Changing a minibinder against a bacterial thioesterase-like protein

The target was a bacterial fluoroacetyl-CoA-specific thioesterase-like domain-containing protein.

Target sequence: MSQKLKQNQTSEAVLTVKPSDLASALPLTSEDSFPEVFATSRMIALMELAAARMMKPLLKQEELSVGVGVNIIHTAATTVGEEVKAVARFLKLEGKLYHFSVEVFDNGGLVGKGEHTRAIVATERLINSAKKRLNKEL

Starting minibinder sequence: DYELMKKYGFEIEFLFGGIAKVRAQIRGYNVVFFIQPRSVVIVLNGEYQKEFIIEELPEDVDIDEEVISEFAETLVNLAEEFIDEVQ

Modelled complex:
């Protein structure tokens, strides 16, 4: 009982947008160019943090949660120095998949929303599986 | 048992986290198996779900199509049992 999420339970993650959180920090080469606003990828990361915080009490030793699915829209730009808050709301457990609604707000209101899905994994098993897949030669 | 998988129309999707999601049609139900080492959660018509412990599932080996094939009969039998339970 203490190891279950309640429907509509919420959790949050907050950050103040830094230059490293801007889309303009994403280029891999000088040929890439993006505007100086909060990156969609960093908004997704903040959404993941909110959901993962909610799942933390569910984790056994050597377990973590990982993101499985993301389906979101980014609806407004936020500039550096502004505070943004992600709110995750637990919707349901479908099999082994934890489903959340996620929203992000700045001082001007809603700036992104969607759904996010996470699963619980044994960390060592996940890393070993990745190494096998990448280094398997047969 | 690949023939059994074909009979029930197994559609396999591998997800991050070592989860195999298997869709099937069994006795008119839309059945989804969520398989991770040591257990499966079976979802019937998106409405009922139940976890089953399968000790024979490899704990230290990734779930792949061959493993699913080896356990196909067990998976179908568990789904049949769960269907009987919810009817």
């Amino acid at each position: 009982m203490s190891q279950k999420l309640k429907q509509n339970q919420t959790s949050e993650a907050v950050l103040t947008v830094k230059p490293s959180d801007l889309a303009s920090a994403l280029p891999l080469t000088s040929e890439d160019s993006f505007p100086e606003v909060f990156a969609t990828s960093r908004m997704i990361a903040l959404m993941e943090l909110a959901a993962a915080r909610m799942m933390k009490p569910l984790l056994k030793q050597e377990e973590l949660s990982v993101g499985v699915g993301v389906n979101i829209i980014h609806t407004a730009a936020t500039t550096v120095g502004e505070e943004v808050k992600a709110v995750a709301r637990f919707l349901k457990l479908e099999g082994k998949l934890y489903h959340f609604s996620v929203e992000v707000f700045d001082n001007g209101g809603l700036v992104g929303k969607g759904e996010h899905t996470r699963a619980i994994v044994a960390t060592e098993r996940l890393i070993n599986s990745a190494k096998k897949r990448l280094n398997k030669e047969l | 048992d690949y023939e059994l998988m074909k009979k029930y129309g197994f559609e396999i999707e591998f997800l991050f986290g070592g989860i195999a999601k298997v869709r099937a049609q069994i006795r008119g139900y839309n059945v989804v198996f969520f398989i991770q080492p040591r257990s499966v959660v079976i979802v019937l018509n998106g409405e009922y779900q139940k976890e089953f412990i399968i000790e024979e599932l490899p704990e230290d080996v990734d779930i792949d199509e061959e493993v699913i094939s080896e356990f196909a009969e067990t998976l179908v039998n568990l789904a049949e049992e769960f269907i009987d339970e919810v009817q």

All structures and binding outcomes described here came from computation, and none was measured.

The first trial changed two binder loop residues, proline 37 to glycine and glutamate 59 to proline. Pro37 had rested against the target's Arg125, which Glu59 only grazed. The variant was predicted to bind much more tightly and became the parent sequence, the basis for further changes. Gly37 hardly reached Arg125, but the binder's backbone at Pro59 and Val61 now hydrogen-bonded to it. Together, the changes may have let the arginine settle against that loop.

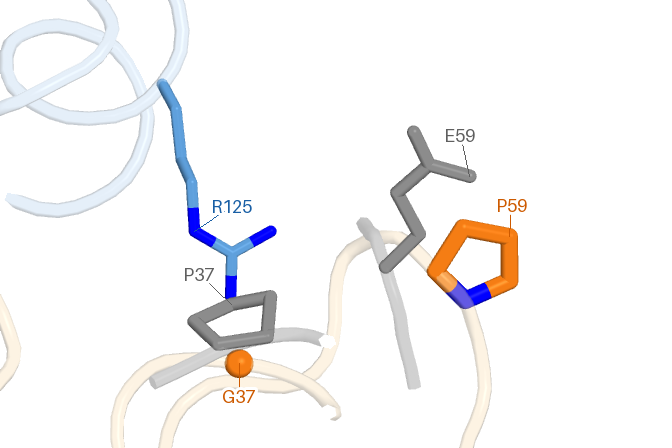
Glutamate 59 to proline and proline 37 to glycine beside the target's Arg125, with old side chains gray, new ones orange and target residues blue. Only one of the repeated predictions is pictured each time, with dashes for its possible hydrogen bonds; a bond that most other predictions lack is treated as absent in the text.

Trial two changed leucine 15 to serine and phenylalanine 34 to leucine, both on binder strands. Leu15 had touched the target's Val68 and Leu97, while Phe34 lay across Glu94 through Leu97. The calculation strongly disfavored the pair. No reliable bound arrangement emerged, perhaps because too much hydrophobic surface had been removed.

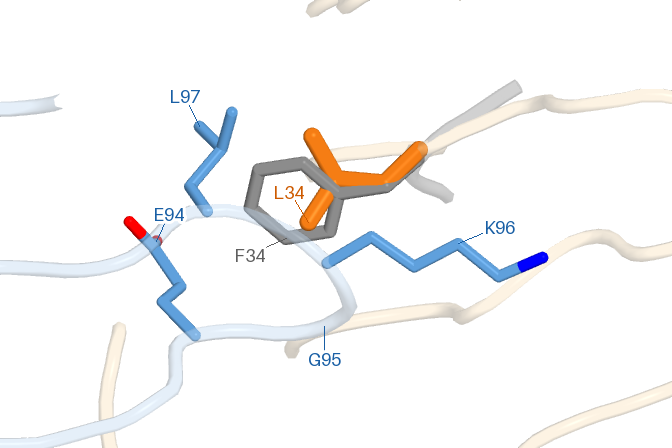
Phenylalanine 34 to leucine, with the target's Glu94 through Leu97.

Next came phenylalanine 16 to tryptophan and serine 39 to alanine. From a loop, Phe16 had contacted the target's Val66 and Leu126; from a strand, Ser39 had hydrogen-bonded to its Lys96. This variant came out behind in the prediction. Trp16 added a hydrogen bond to the target's Gly67 backbone, and binder Glu51 paired with Lys96. Those gains apparently did not repay the loss of the serine's bond and of a salt bridge between binder Asp62 and target Lys132.

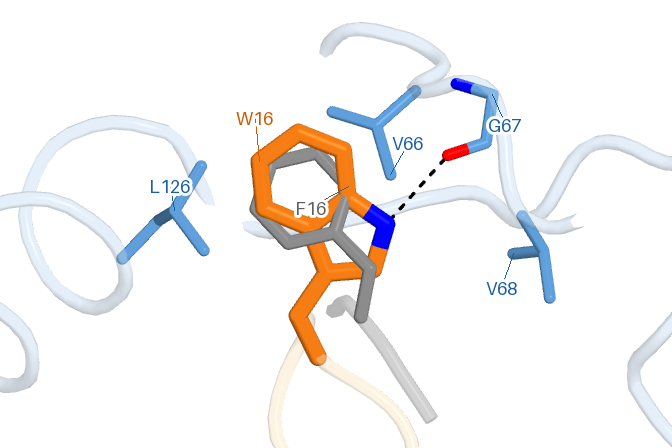
Phenylalanine 16 to tryptophan, with the target's Val66, Gly67, Val68 and Leu126.

The fourth trial combined phenylalanine 16 to tyrosine, beside the target's Val66 and Leu126, with isoleucine 19 to glutamate, on a strand touching its Lys96. Predicted binding was much weaker. The binder could not be placed with confidence, possibly because a hydroxyl and a charge were costly to bury where nonpolar groups had been.

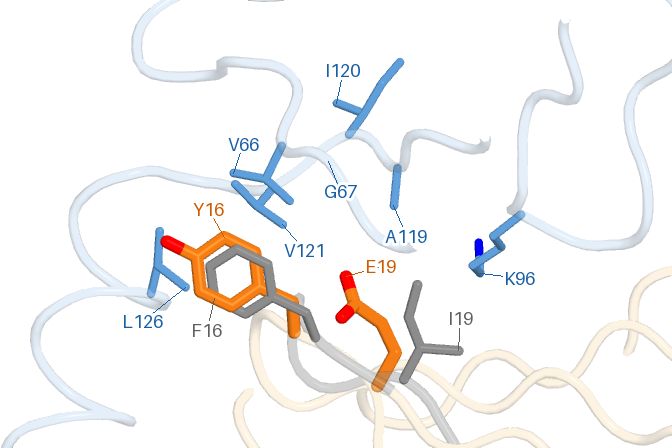
Phenylalanine 16 to tyrosine and isoleucine 19 to glutamate, with target residues including Val66, Lys96 and Leu126.

Trial five changed glutamate 51 to threonine on a strand and aspartate 60 to phenylalanine in a loop. The old residues had merely brushed the target's Lys96 and Arg125, respectively. These changes were expected to hurt. Phe60 leaned on Arg125, while Thr51 made no lasting contact. Removing acidic groups near positive target residues may have cost some electrostatic attraction.

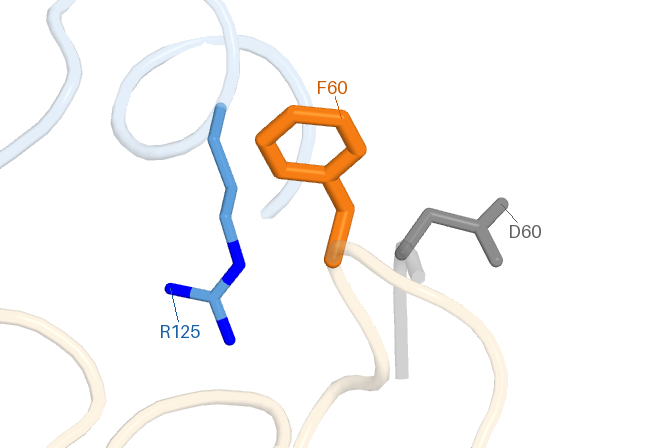
Aspartate 60 to phenylalanine, with the target's Arg125.

In trial six, the changes were phenylalanine 34 to tyrosine, over the target's Glu94 through Leu97, and isoleucine 63 to valine, at a loop position without steady target contact. The prediction came out about level, and the parent sequence was kept. Tyr34 preserved the ring's contacts and hydrogen-bonded to Glu94, but the binder's Val61 and Asp62 lost their links to the target's Arg125 and Lys132. Gain and loss may have canceled.

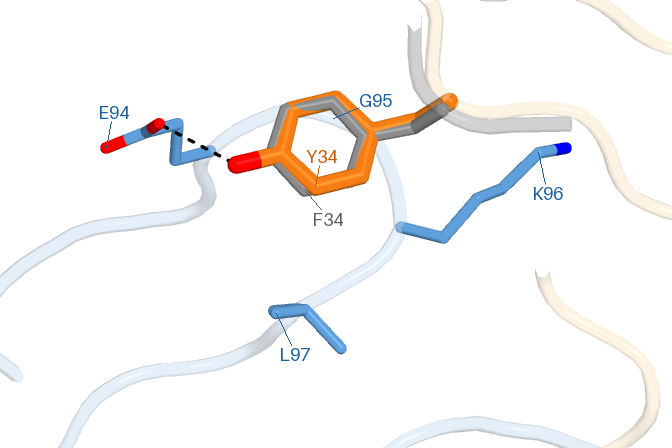
Phenylalanine 34 to tyrosine, with the target's Glu94 through Leu97.

The seventh trial paired phenylalanine 16 to leucine with phenylalanine 34 to methionine. On the target, the first ring had met Val66 and Leu126, and the second Glu94 through Leu97. The variant was predicted to bind more weakly. Both replacements kept those partners; binder Lys21 gained a salt bridge to Glu94, and binder Val41 lost touch with Lys96. The contacts did not clearly explain the decline.

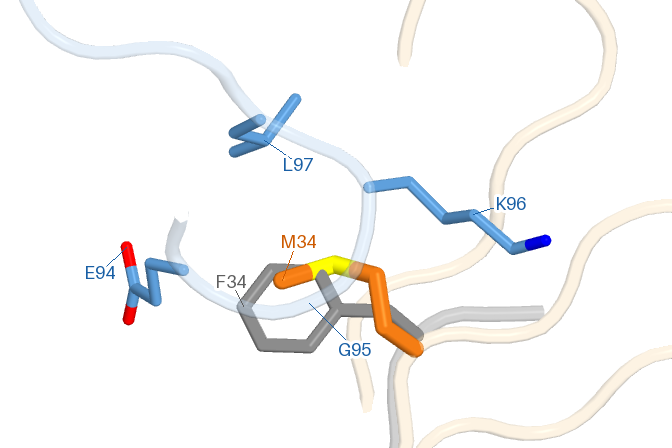
Phenylalanine 34 to methionine, with the target's Glu94 through Leu97.

Trial eight changed phenylalanine 16 to arginine and glutamine 36 to arginine. Phe16 had lain against the target's Val66 and Leu126, while Gln36, on a strand, touched its Lys96 and hydrogen-bonded to its Ile120 backbone. The combination was disfavored by the calculation. Arg16 lost Leu126, and Arg36 kept the backbone bond but brought positive charge close to Lys96. Poorer hydrophobic contact and repulsion could both have contributed.

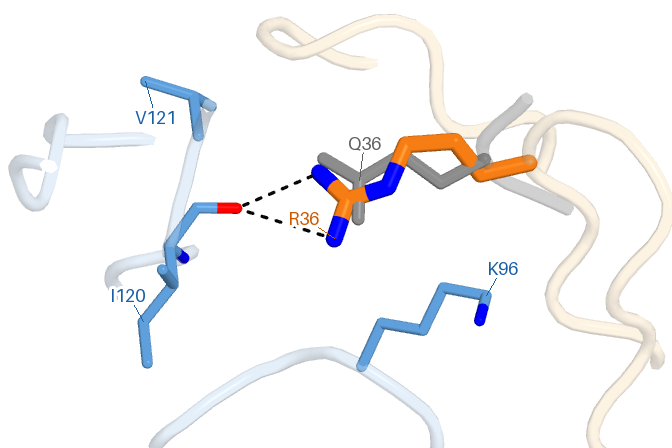
Glutamine 36 to arginine, with the target's Lys96, Ile120 and Val121.

The ninth trial joined phenylalanine 34 to tyrosine with glutamine 36 to valine. Phe34 had covered the target's Glu94 through Leu97, and Gln36 had reached its Lys96 and Ile120. This pair fell far behind in the prediction. Tyr34 again bonded to Glu94, and Val36 still touched Lys96, but the hydrogen bond to the Ile120 backbone vanished. Since tyrosine had appeared tolerable in trial six, the likelier cause was valine, whose side chain cannot form hydrogen bonds.

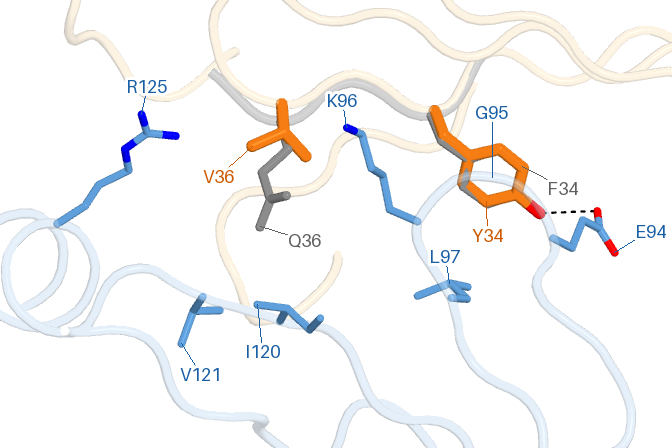
Phenylalanine 34 to tyrosine and glutamine 36 to valine, with target residues including Glu94, Lys96 and Ile120.

Trial ten brought glycine 17 to leucine and serine 39 to glutamate. Gly17, in a loop, had skimmed the target's Val66, Val121 and Leu126, and Ser39 had hydrogen-bonded to its Lys96. The changes were expected to hurt considerably. Leu17 met Val66, Glu39 formed a salt bridge with Lys96, and binder Gln36 hydrogen-bonded to that lysine, but binder Leu15 lost the target's Val68. Added bulk at position 17 may have displaced the neighboring strand.

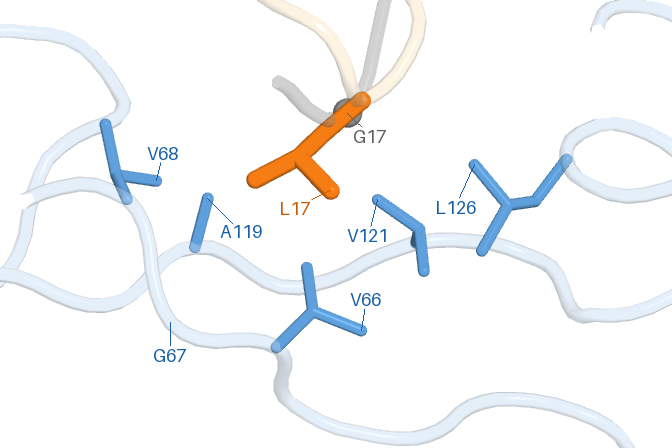
Glycine 17 to leucine, with target residues including Val66, Val68, Val121 and Leu126.

In trial eleven, leucine 15 to threonine accompanied phenylalanine 34 to serine. Between them, the old residues had covered the target's Val68 and Glu94 through Leu97. Much weaker binding was predicted. As in trial two, no dependable complex emerged, again suggesting a need for large nonpolar side chains at one or both positions.

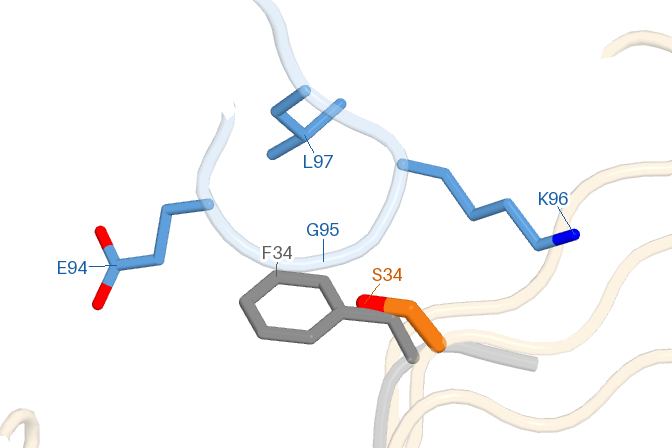
Phenylalanine 34 to serine, with the target's Glu94 through Leu97.

The twelfth trial changed isoleucine 19 to tryptophan and glycine 37 to glutamine. Ile19 had rested on the target's Lys96, and Gly37 had lightly touched its Arg125. The calculation heavily disfavored the result. Trp19 lay against the target's Leu97 and Ala119 instead, Gln37 pressed on Arg125, and binder Asp62 lost its hydrogen bond to target Ser129. The larger side chains may have shifted the binder against the target's helix.

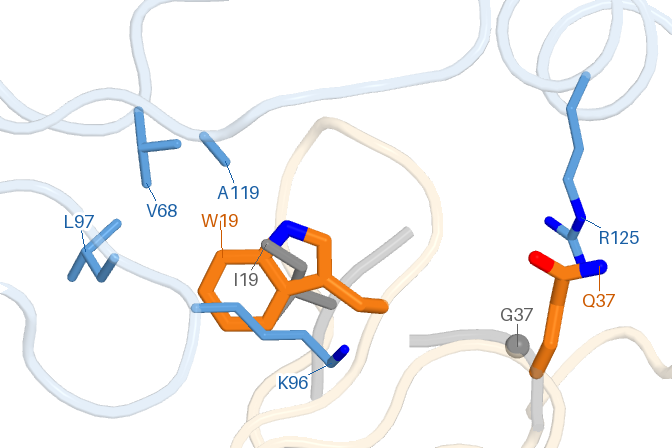
Isoleucine 19 to tryptophan and glycine 37 to glutamine, with target residues including Lys96, Leu97, Ala119 and Arg125.

Trial thirteen combined phenylalanine 16 to methionine with valine 41 to threonine. Phe16 had contacted the target's Val66 and Leu126, and Val41, on a strand, its Gly95 and Lys96. The variant came out ahead in the prediction and became the parent sequence. Met16 kept the ring's partners and also reached the target's Val68, while Thr41 stayed against Gly95 and hydrogen-bonded to Lys96. Methionine's flexibility and threonine's hydroxyl were both plausible reasons, but neither change was tested alone.

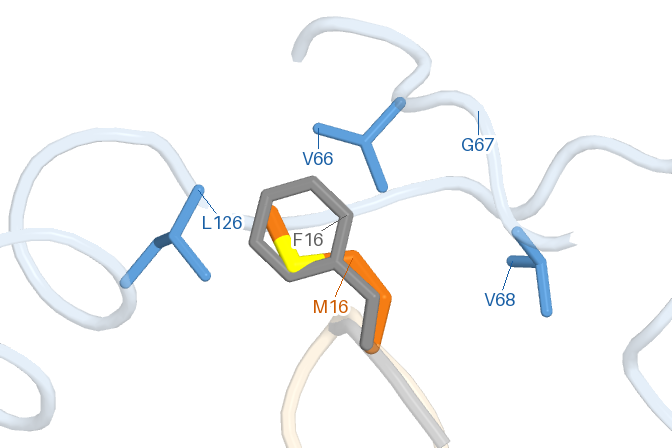
Phenylalanine 16 to methionine, with the target's Val66, Gly67, Val68 and Leu126.

The fourteenth trial changed phenylalanine 34 to serine and valine 61 to tyrosine. Phe34 had spanned the target's Glu94 through Leu97, and the loop backbone at Val61 had bonded to its Arg125. The pair was predicted to bind far more weakly. Its position on the target was uncertain, as in the earlier Ser34 variant, so losing the ring was a reasonable suspect.

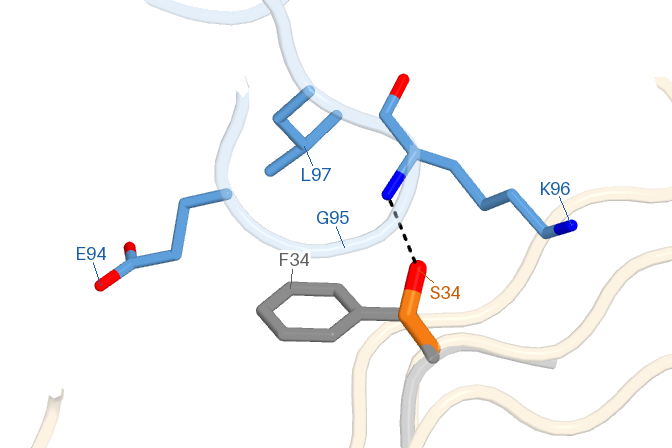
Phenylalanine 34 to serine, with the target's Glu94, Gly95, Lys96 and Leu97.

Trial fifteen introduced valine 43 to histidine and aspartate 62 to asparagine. Val43, on a strand, had grazed the target's Gly95, while Asp62, in a loop, had hydrogen-bonded to its Ser129 and formed a salt bridge with its Lys132. These changes were expected to hurt badly. No trustworthy bound structure resulted. Asparagine lacked the charge for that bridge, and histidine may have crowded Gly95.

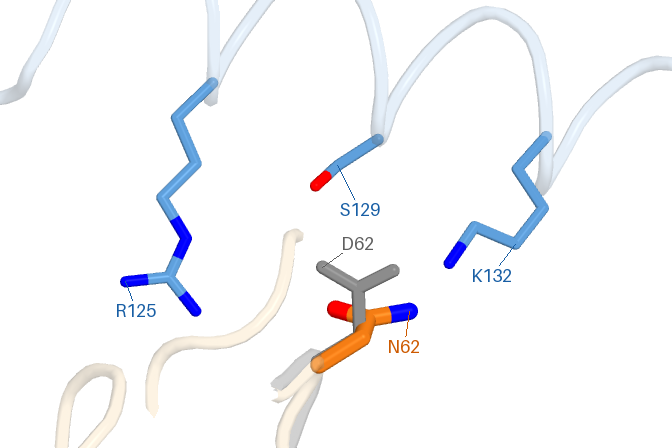
Aspartate 62 to asparagine, overlaid on the parent's pose, with the target's Arg125, Ser129 and Lys132.

In trial sixteen came leucine 15 to alanine and proline 59 to glycine. Leu15 had sat against the target's Val68 and Leu97, and Pro59, in this parent, only brushed its Arg125. The prediction put the variant far behind. Although the Gly59 backbone bonded to Arg125 and binder Phe14 took over the leucine's partners, Ala15 made no stable contact. The binder's Met16 lost Val68, and its Gln36 and Thr41 lost their hydrogen bonds to the target's Ile120 and Lys96. Filling the gap may have pulled the interface out of alignment.

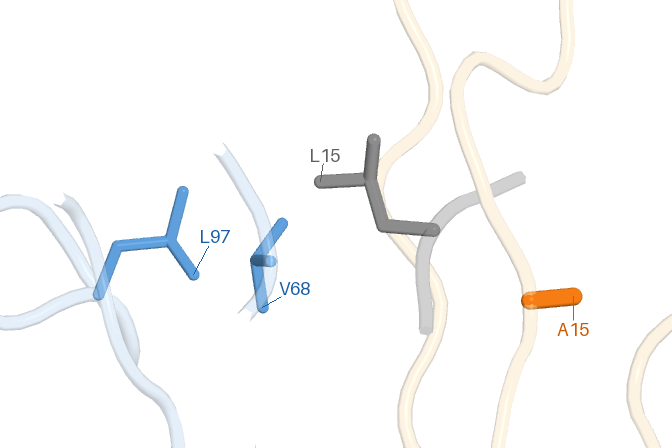
Leucine 15 to alanine, with the target's Val68 and Leu97.

Trial seventeen changed valine 61 to alanine and aspartate 62 to glutamate. Along the target's helix, the Val61 backbone had held Arg125, and Asp62 had held Ser129 and Lys132. The pair was strongly disfavored by the calculation. Those bonds disappeared, and the binder's Leu15 lost the target's Val68 and Leu97, while Met16 also left Val68. Binder Asp60 now bonded to Arg125 through its backbone, and binder Phe14 met Val68. Since the charge was unchanged, the loop's shape and side-chain reach probably mattered.

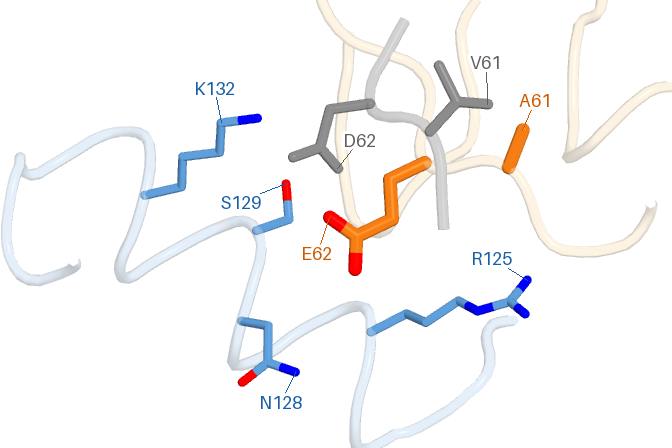
Aspartate 62 to glutamate and valine 61 to alanine, with the target's Arg125, Asn128, Ser129 and Lys132.

The best design overall came from trial thirteen. It carried proline 37 to glycine, glutamate 59 to proline, phenylalanine 16 to methionine and valine 41 to threonine. Its interface was modelled with confidence, and it was predicted to bind much more tightly than the starting design.

Final sequence: DYELMKKYGFEIEFLMGGIAKVRAQIRGYNVVFFIQGRSVTIVLNGEYQKEFIIEELPPDVDIDEEVISEFAETLVNLAEEFIDEVQ

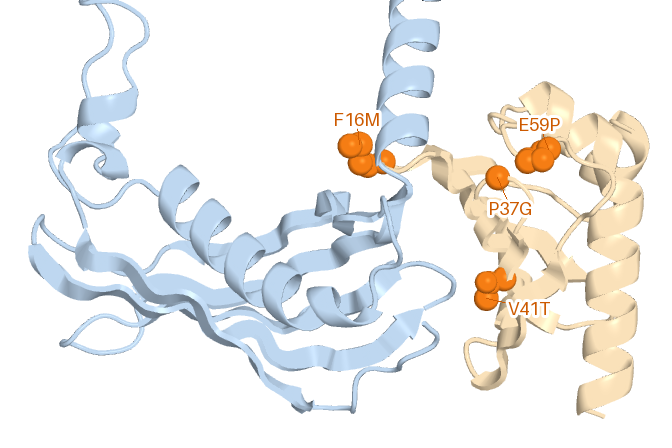
The whole final complex, with the target pale blue, the binder pale orange and side chains that differ from the start as orange spheres.

Because every change came paired with another, the lessons for single positions remained inferences. The predictions favored a binder that covered the target's Val66, Val68, Leu97 and Leu126 with nonpolar side chains: leucine at 15, flexible methionine at 16 and an aromatic ring at 34. Around these, they favored neutral hydrogen-bonding residues, with Gln36 reaching the target's Ile120 backbone and Ser39 and Thr41 meeting its Lys96. Binder Gln49 bonded to the target's Leu93 and Gly95 backbone but was never varied. Against the target's helix, the preferred binder had Gly37 and Pro59, offered its Val61 backbone to Arg125, and placed the short, acidic Asp62 by Ser129 and Lys132.

The predictions disfavored variants with small or polar replacements for the binder's Leu15, no ring at 34, bulk at 17, 19 or 37, positive charge near the target's Lys96, or a replacement for Asp62. A new hydrogen bond or salt bridge did not bring a predicted gain when these established contacts were given up for it.